Biochemist: The target is the B12-binding domain of Methanosarcina acetivorans monomethylamine corrinoid protein 1: TGLAITFVAEGDIHDIGHRLVTTMLGANGFDILDLGTDVLNETVVEEAAKHKGEKVLLVGSALMTTSMLGQKDLMDRLREENLRDSVKCMFGGAPVSSKWIDEIGADATAENAAEAAKVALNIMK

The starting binder is an antibody Fv: VH: QVQLVQSGAEVKKPGASVKVSCKASGYTFTRSLINWMRQAPGQGLEWMGWINPKDGETTYADKFQGRVTFTLDTSISTAYMELSRLRSDDTAVYYCARGFKLGPNIIINKWGQGTLVTVSS VL: DVVMTQSPLSLPVTLGQPASISCRSSQSLLDSEGDSLLHWYLQKPGQSPQLLIYLALYQLWGVPDRFSGSGSGTDFTLKISRVEAEDVGVYYCMQSLESPHTFGQGTKLEIK

The two are predicted to dock like this:
């Protein structure tokens, strides 16, 4: 399965779905590195770099439009650091759509925690 | 895939000790707990405790405190359970299992094949 | 210690028919997030236990859709909508809220 690095974007303190998604991924066999809430993109990039060579899934969520825009910044930073091909990236949250995922060049989204676990297992095959 | 392979069956006399090994593969050994359970013949399941390979922290069920010791060899991704001062009612199949922990929540999601320990005179 | 009580302890079922197993805890299993720390396992004959349902409600990946969990707090149910021959074995509920973690007595499902 791989290592799932889970986080809630900077500016978001509580995300009930984050804990459930993290639990579901762990229960289904992922190794988990839970970064928690209010997580800087810089921190996510640093963690991805530490685990280069592993099968890594980044799982980010955002509840606000401003937090969602940070997902583009994260993808840009991953490309700048030559890490984009080292990871799979899945993003969720109320404002996040499939169109947004395509626009920023991420790998997947899901509408709820249960779907997220299924999607994660599929893209990490 | 997550896999836990345990050592073979053992026959012991009362008063002896037994040490069961549990070799993990398919995941990062230090990122999940190893839980230990047992099941007497024809009986239900009983949790014995866990060890955290990250730091060696242990929790033992009160019933086994003082008789059970969990240890690790992280270089070979292996956990051990030693049970001392064996009695006939310790005859059981002993299981190790991967436990995912998030905060206080522990989910035991993959079990080894089990090790039969028979205690008889 | 949290006592987990299952019923029935023996459950003969006709193939294709539904089955239902109850599990009750001596105290609430709700955590601070509102999840019930209750899990269901199946031990097929000659095998080690396997996880079916975690947090009372959620199927592990690969578990057939005919298995479902429900309940919250102290009363929990595992349902099988249409029993198949491969479903034979002993079902256990387990709580992970309090140490020591504890199991129900088991429910033996068999085809009559």
């Amino acid at each position: 399965t791989g290592l799932a690095i889970t986080f809630v974007a900077e500016g978001d303190i509580h995300d009930i779905g984050h804990r459930l998604v993290t639990t579901m991924l762990g229960a289904n066999g992922f190794d988990i590195l839970d970064l928690g809430t209010d997580v800087l993109n810089e921190t996510v990039v640093e963690e991805a770099a530490k685990h280069k060579g592993e099968k890594v899934l980044l799982v980010g969520s955002a509840l606000m439009t401003t937090s969602m825009l940070g997902q583009k910044d994260l993808m840009d930073r991953l490309r700048e650091e030559n890490l984009r091909d080292s990871v799979k990236c899945m993003f969720g949250g109320a404002p996040v759509s499939s169109k947004w995922i395509d626009e920023i060049g991420a790998d997947a989204t899901a509408e709820n925690a249960a779907e997220a676990a299924k999607v994660a297992l599929n893209i990490m095959k | 895939q997550v896999q836990l392979v345990q050592s073979g069956a053992e026959v012991k006399k009362p008063g002896a000790s037994v040490k069961v090994s549990c070799k993990a593969s398919g995941y990062t050994f230090t990122r999940s707990l190893i839980n230990w359970m047992r099941q007497a013949p024809g009986q239900g399941l009983e949790w014995m405790g866990w060890i955290n390979p990250k730091d060696g922290e242990t929790t033992y069920a009160d019933k086994f405190q003082g008789r059970v010791t969990f240890t690790l060899d992280t270089s070979i991704s292996t956990a051990y359970m030693e049970l001392s001062r064996l009695r006939s009612d310790d005859t059981a199949v002993y299981y190790c299992a991967r436990g995912f922990k998030l905060g206080p929540n522990i989910i035991i999601n993959k079990w080894g094949q089990g090790t039969l320990v028979t205690v008889s005179s | 210690d949290v006592v987990m009580t299952q019923s029935p302890l023996s459950l003969p079922v006709t193939l294709g028919q539904p089955a239902s197993i109850s599990c009750r805890s001596s105290q609430s299993l709700l955590d601070s997030e509102g999840d019930s720390l209750l899990h269901w396992y199946l031990q097929k004959p000659g095998q080690s236990p396997q996880l079916l349902i975690y947090l009372a409600l959620y199927q592990l990946w690969g578990v057939p859709d005919r298995f479902s969990g429900s309940g919250s707090g102290t009363d929990f149910t595992l349902k099988i909508s249409r029993v198949e021959a491969e479903d034979v074995g002993v079902y256990y509920c387990m709580q992970s809220l309090e140490s020591p973690h504890t199991f129900g007595q088991g429910t033996k499902l068999e085809i009559k």

Where do they meet?

Structural biologist: All structures and binding outcomes here are computed, not measured. The site centers on the target's R19 to N28 helix and the following loop and strand, including D31. Binder residues carry HC or LC for heavy or light chain, each numbered sequentially; unprefixed residues are the target's. The baseline is the best design so far.

Biochemist: HC T28 hydrogen-bonds to D31, LC L55 grazes L20 and T23, and LC Y58 rests against L20 and M24. Is HC T28->N + LC L55->I + LC Y58->I a downgrade from the start?

Structural biologist: Yes, a large predicted downgrade. No reliable binding arrangement emerges, and no single mutation can be blamed.

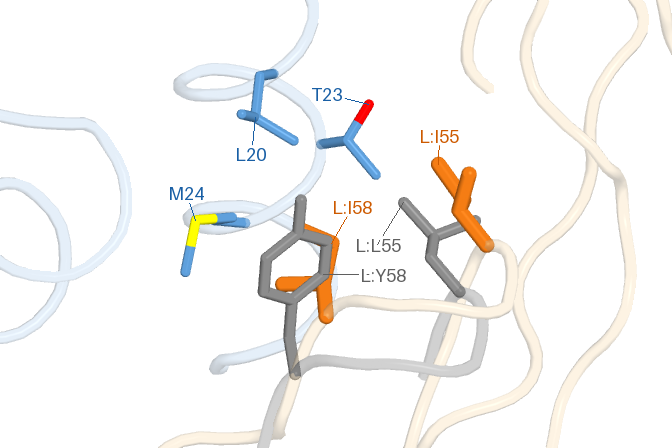
LC Y58->I and LC L55->I near L20, T23 and M24, with old side chains gray, new ones orange and target residues blue. These views use one predicted model apiece and draw its polar contacts as dashes; the text goes by what most predictions agree on, which may be fewer bonds.

Biochemist: HC R31 contacts L3 and forms salt bridges with D31 and E54. Is HC R31->L likely to harm binding?

Structural biologist: No, it is predicted to help slightly, and becomes the baseline. Leucine lies against D31, while LC E33 gains a salt bridge to R19. The old bridges may scarcely repay the cost of stripping water from arginine.

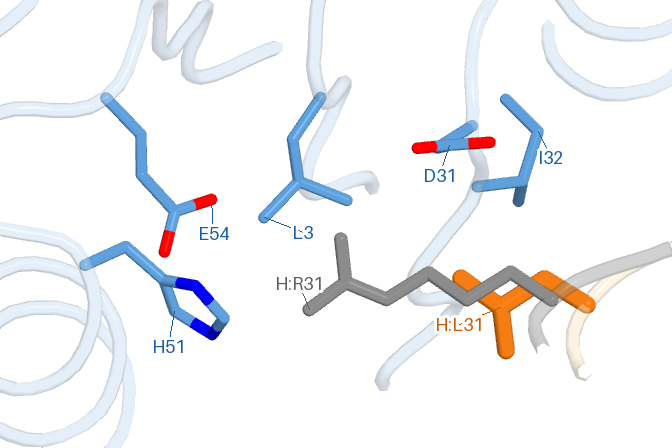
HC R31->L beside L3, D31 and E54.

Biochemist: LC W61 touches K118 and L121, and its backbone hydrogen-bonds to N28. Is binding lost with LC W61->S?

Structural biologist: No, predicted binding is preserved, and the baseline stays. Serine keeps the backbone bond, suggesting the ring is dispensable.

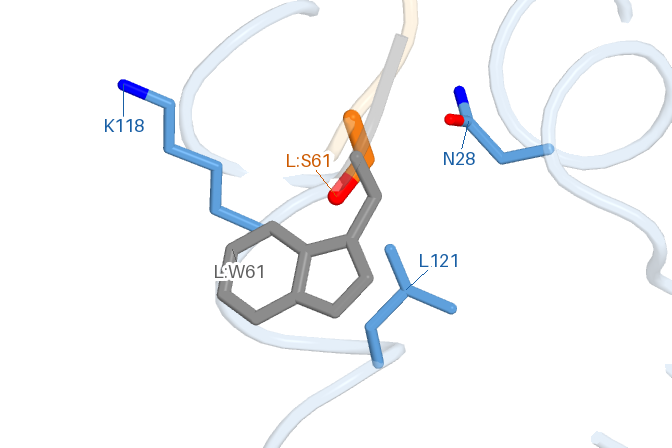
LC W61->S beside N28, K118 and L121.

Biochemist: HC L102 sits against R19, T22 and T23. Does HC L102->P compromise recognition?

Structural biologist: No, modelled recognition is essentially unaffected. Proline touches only T23, but new contacts elsewhere, including HC N109 bonding to G26, may compensate.

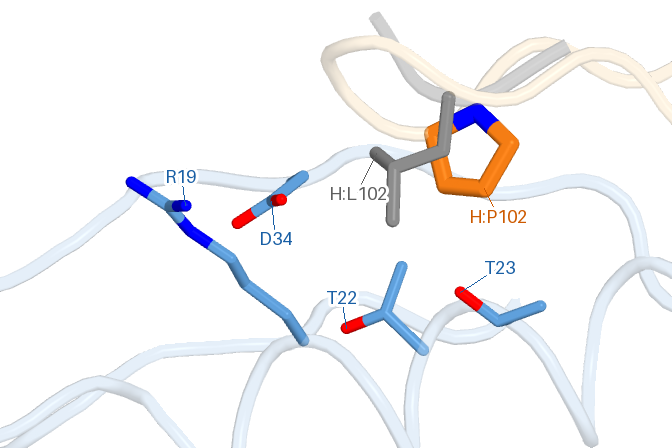
HC L102->P beside R19, T22 and T23.

Biochemist: Suppose HC L102->Q replaces that same helix-facing leucine. What happens to binding?

Structural biologist: It is predicted to improve, giving a new baseline. Glutamine hydrogen-bonds to T23 and the R19 backbone, while HC R98 shifts its backbone bonding to G29 and gains a salt bridge to D31. This polar spot may be ill suited to a greasy side chain.

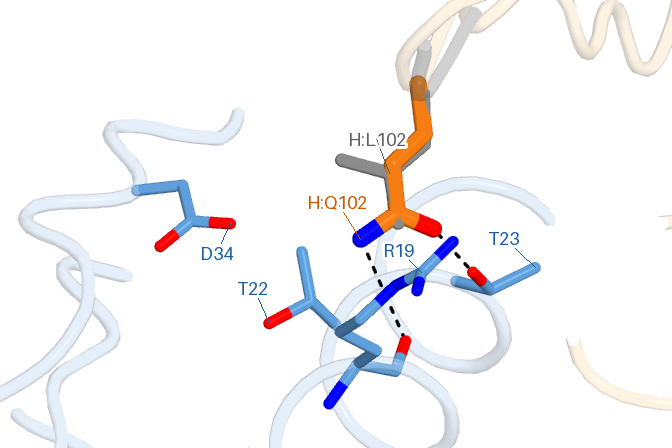
HC L102->Q beside R19, T22 and T23.

Biochemist: HC L31 touches D31, HC Q102 bonds to R19 and T23, and LC E98 makes no lasting contact. Is HC L31->R + HC Q102->L + LC E98->Q a downgrade?

Structural biologist: Yes, a predicted downgrade. Arginine regains E54, but the HC Q102 bonds and HC R98's salt bridge disappear. Undoing both earlier gains probably explains it.

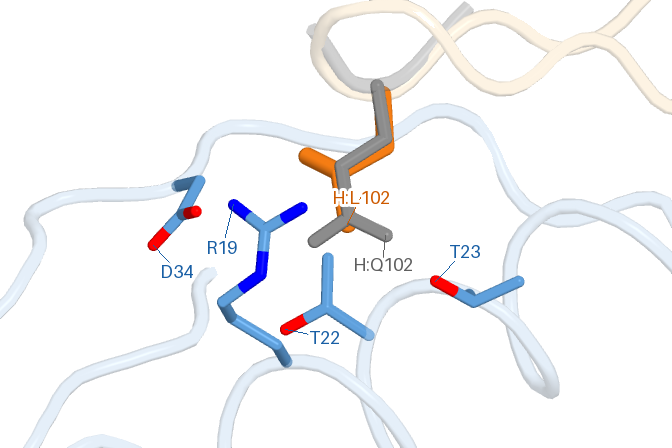
HC Q102->L beside R19, T22 and T23.

Biochemist: HC N109, in CDR-H3, hydrogen-bonds to the G26 and A27 backbone. Is HC N109->F likely to be harmful?

Structural biologist: Yes, predicted binding suffers badly, and the complex has no dependable pose. Phenylalanine's side chain cannot make those bonds and may be too bulky for the helix end.

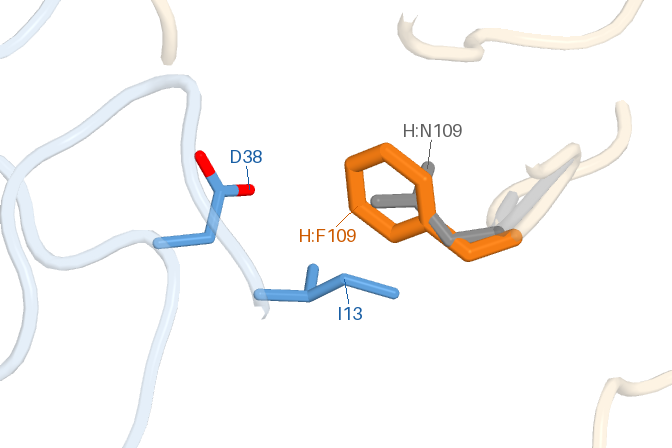
HC N109->F near I13 and D38, with the old binder superimposed on the new pose.

Biochemist: HC Q102 bonds to R19 and T23, LC D35 brushes L20, and LC L60 leans on N28. Is binding lost with HC Q102->P + LC D35->N + LC L60->A?

Structural biologist: Yes, predicted binding declines sharply. Proline loses the T23 hydrogen bond, alanine scarcely reaches N28, and LC E33 approaches the similarly charged D15. Any of these could contribute.

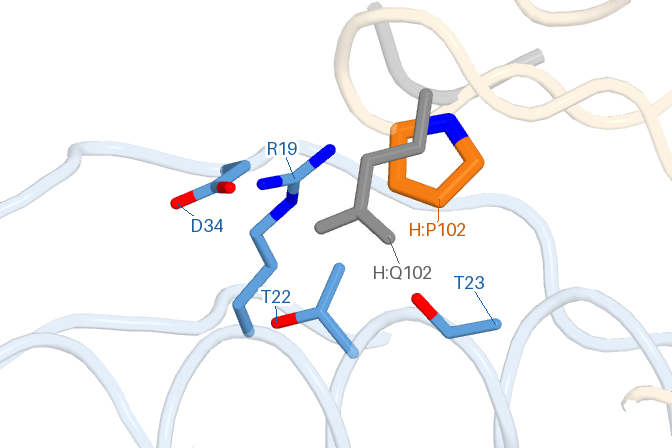
HC Q102->P beside R19, T22 and T23.

Biochemist: HC Y27, in CDR-H1, only skims D31. Does HC Y27->R compromise recognition?

Structural biologist: Yes, modelled recognition is compromised. Arginine bonds to T1 and G29 and pairs with D31, but HC T28 loses its bonds to D31, and HC R98 its bond to G29. The newcomer seems to displace better interactions than it supplies.

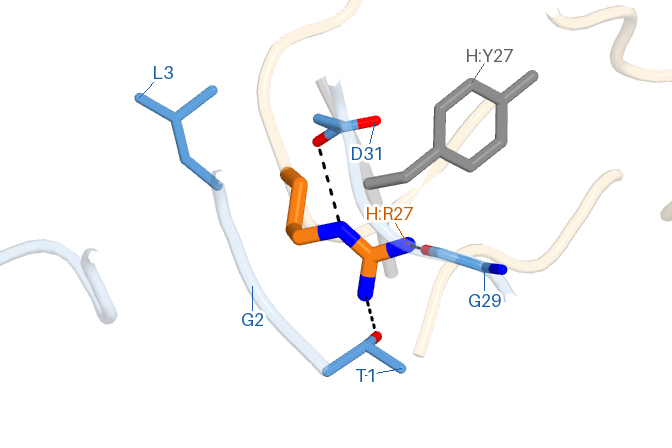
HC Y27->R beside T1, G29 and D31.

Biochemist: HC L33 and LC L37 lack stable target contacts; LC W61 meets N28 and L121. Suppose HC L33->V + LC L37->W + LC W61->S is introduced. What happens?

Structural biologist: Binding is expected to improve, and all three enter the baseline. Serine keeps the backbone bond to N28, and LC W37 lightly touches R19 and T23. LC D31 and LC D35 replace LC E33 as R19's salt-bridge partners. That pairing may help, though no mutation earns individual credit.

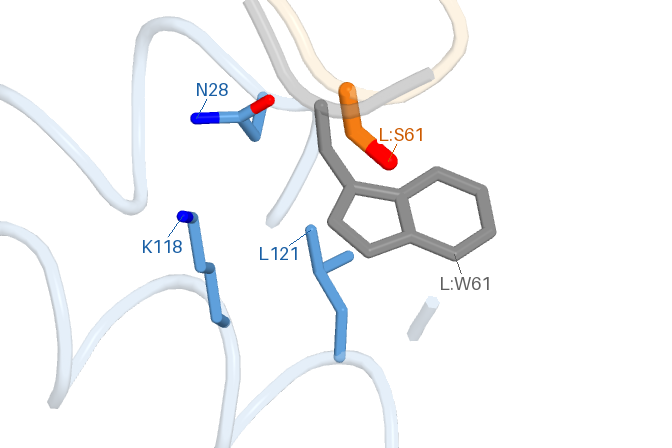
LC W61->S beside N28, K118 and L121.

Biochemist: LC L60, in CDR-L2, rests on N28. Should LC L60->N be considered a downgrade?

Structural biologist: Yes, by the prediction. Asparagine only grazes A27 and N28, and HC Q102 loses its T23 bond. Close packing against N28 appears useful.

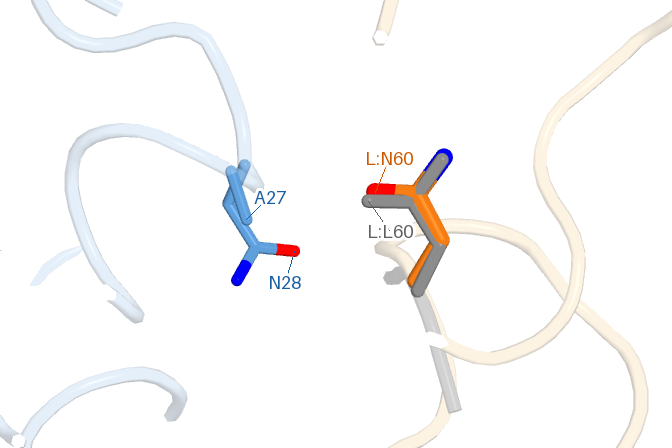
LC L60->N beside A27 and N28.

Biochemist: LC E33 lies against R19. Is LC E33->D likely to hurt?

Structural biologist: No, it is predicted to be neutral. Aspartate gains a salt bridge to R19 as LC D31 and LC D35 lose theirs, apparently an even trade.

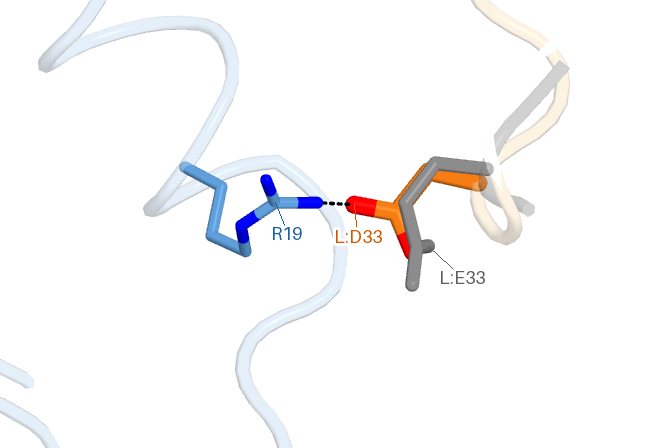
LC E33->D beside R19.

Biochemist: HC L31 touches D31, HC Q102 engages R19 and T23, and LC W37 brushes those two. Is binding lost with HC L31->R + HC Q102->L + LC W37->Y?

Structural biologist: Yes, computed binding declines. Arginine pairs with D31 and E54, but leucine touches only T22, tyrosine has no lasting contact, and R19 trades its aspartate partners for LC E33. The reversions may again be responsible, though tyrosine's share is unknown.

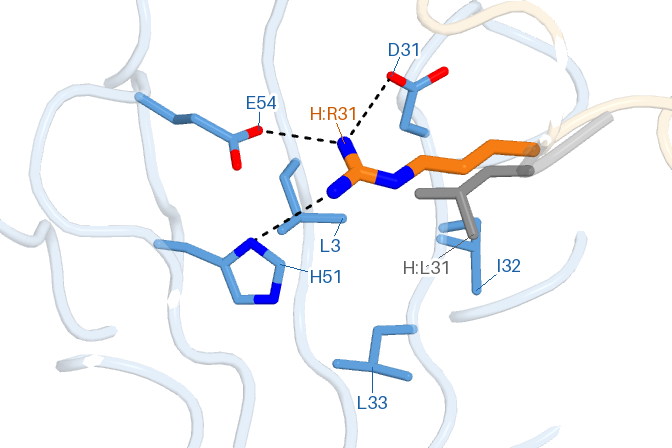
HC L31->R beside L3, D31, H51 and E54.

Biochemist: HC F100 covers T22, T23, G26 and I32, while LC L60 and LC S61 meet N28. Does HC F100->T + LC L60->H + LC S61->N compromise recognition?

Structural biologist: No, predicted recognition is about the same. Threonine reaches only G26, but histidine packs against N28 and bonds to the A27 backbone, and asparagine contacts N28 and L121. These gains may offset the missing ring.

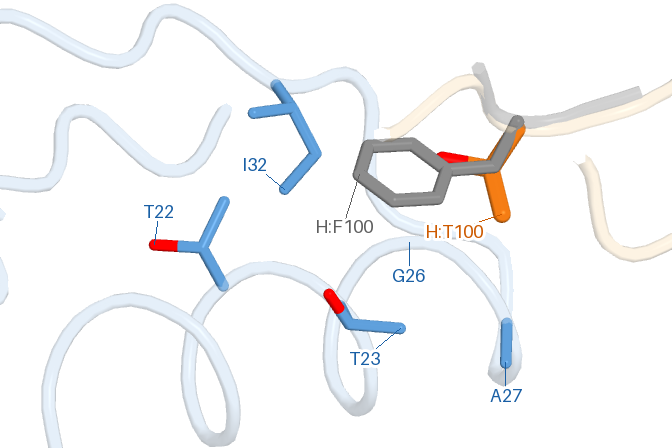
HC F100->T beside T22, T23, G26 and I32.

Biochemist: HC I108 makes no consistent target contact. What would HC I108->L do?

Structural biologist: Little change is predicted. Leucine also stays off the target, and the small contact shifts elsewhere seem to balance.

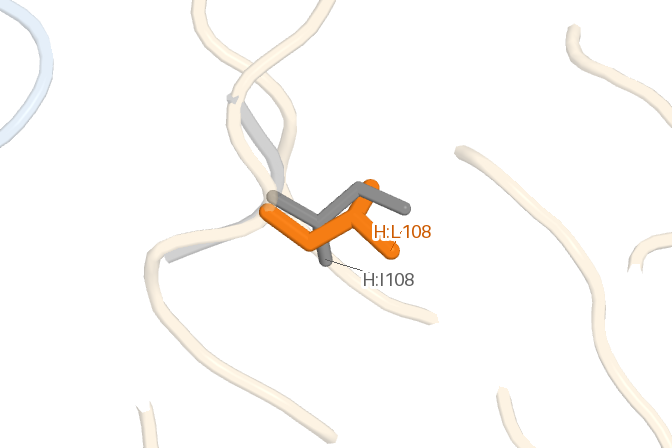
HC I108->L, with no target residue near enough to draw.

Biochemist: HC Y27 and HC S32 skim D31. Framework residue LC Y54 packs against M24 and A27 and hydrogen-bonds to N28. Is HC Y27->H + HC S32->Y + LC Y54->V a downgrade?

Structural biologist: Yes, a severe one in the model. HC Y32 adds hydrogen bonds to F30 and D31, but valine keeps only A27, and HC R98 loses its salt bridge. Those losses plausibly dominate, although the mutations' effects cannot be separated.

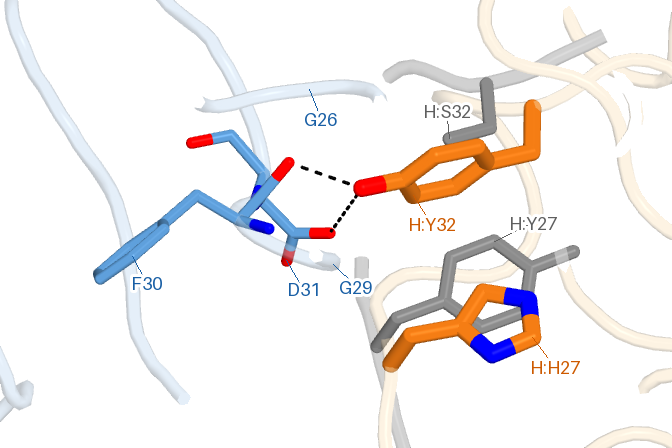
HC S32->Y and HC Y27->H beside G29, F30 and D31.

Biochemist: HC F100 spans T22, T23, G26 and I32. Is HC F100->Q alone likely to be harmful?

Structural biologist: Yes, harm is predicted. Glutamine keeps G26 and I32 but loses both threonines, and HC Q102 loses its contacts too. A broad ring probably fills the space over the tiny G26 better.

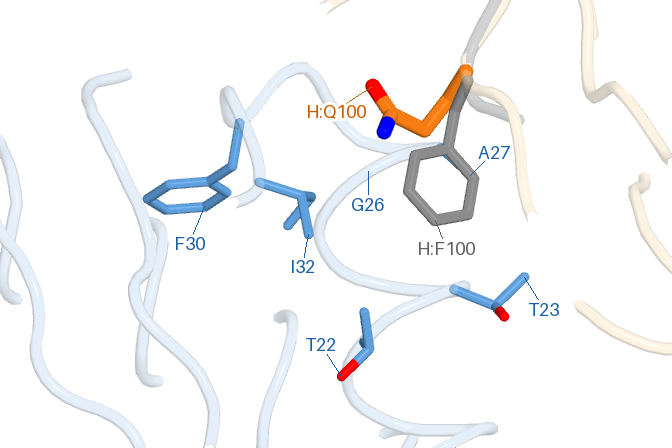
HC F100->Q beside T22, T23, G26 and I32.

Biochemist: HC Q102 touches R19 and hydrogen-bonds to T23. Is binding lost with HC Q102->G?

Structural biologist: No, it is preserved in the prediction. Glycine makes no stable contact, and R19 swaps LC D35 for LC E33 as a partner. Glutamine's earlier benefit may therefore owe more to removing leucine than to adding hydrogen bonds.

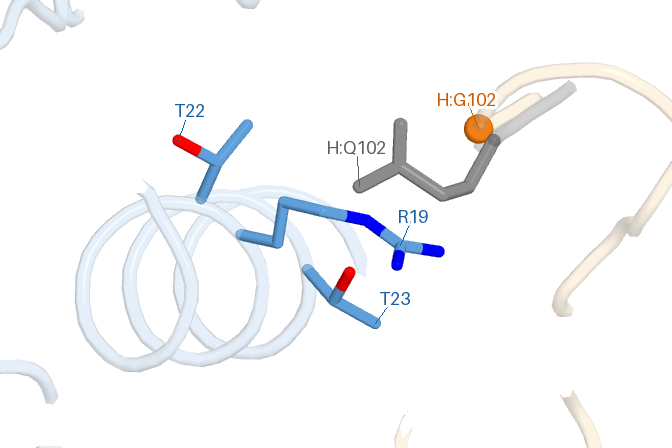
HC Q102->G beside R19, T22 and T23.

Biochemist: LC Y58 rests on M24. Does LC Y58->L compromise recognition?

Structural biologist: Yes, predicted recognition weakens. Leucine still touches M24, and only HC Q102's packing against R19 is lost, so the contacts explain little. Methionine may prefer an aromatic neighbor.

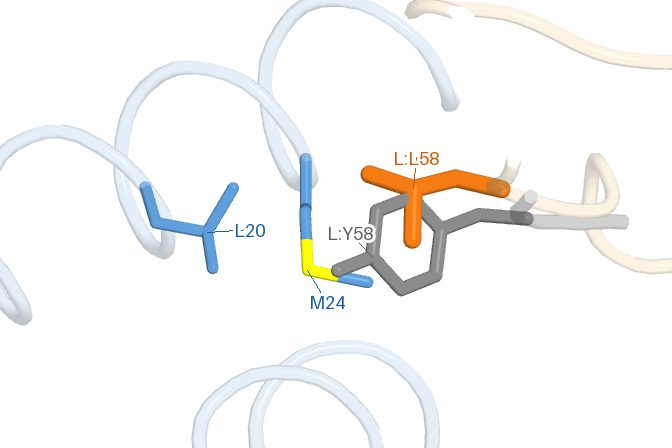
LC Y58->L beside L20 and M24.

Biochemist: Which design is best overall?

Structural biologist: The one carrying HC R31->L + HC L33->V + HC L102->Q + LC L37->W + LC W61->S. It has a confidently modelled interface and is predicted to bind far better than the start: VH: QVQLVQSGAEVKKPGASVKVSCKASGYTFTLSVINWMRQAPGQGLEWMGWINPKDGETTYADKFQGRVTFTLDTSISTAYMELSRLRSDDTAVYYCARGFKQGPNIIINKWGQGTLVTVSS VL: DVVMTQSPLSLPVTLGQPASISCRSSQSLLDSEGDSWLHWYLQKPGQSPQLLIYLALYQLSGVPDRFSGSGSGTDFTLKISRVEAEDVGVYYCMQSLESPHTFGQGTKLEIK

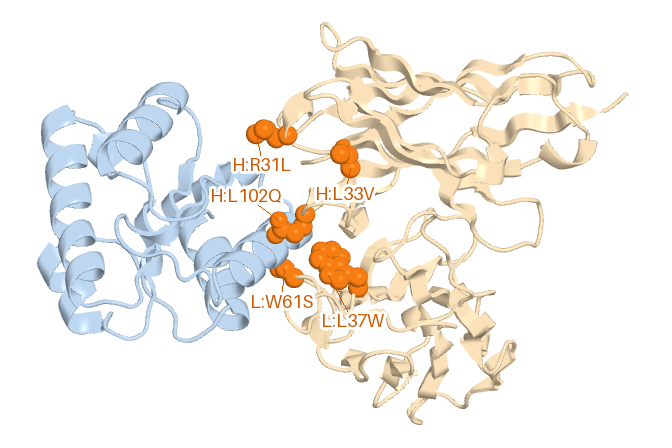
The final complex, with the target pale blue, the binder pale orange and mutated side chains as orange spheres.

Biochemist: What does this target want from a binder?

Structural biologist: The predictions favor aromatic rings along the helix: HC F100 over G26, and LC Y54 and LC Y58 against M24. At the helix end they favor a compact hydrogen-bond donor, HC N109, and a side chain that packs against N28, such as LC L60. D31 is served by HC T28 and the positive HC R98, and R19 by acidic CDR-L1 residues. Leucine slightly outdoes arginine at HC 31, HC 102 does well with glutamine or glycine, and LC 61 seems to need only its backbone.

They disfavor a bulky ring at HC 109, leucine at HC 102, arginine at HC 27 competing for D31, and removing those aromatic rings without compensation. An added contact appears to be worth little when it displaces an established one.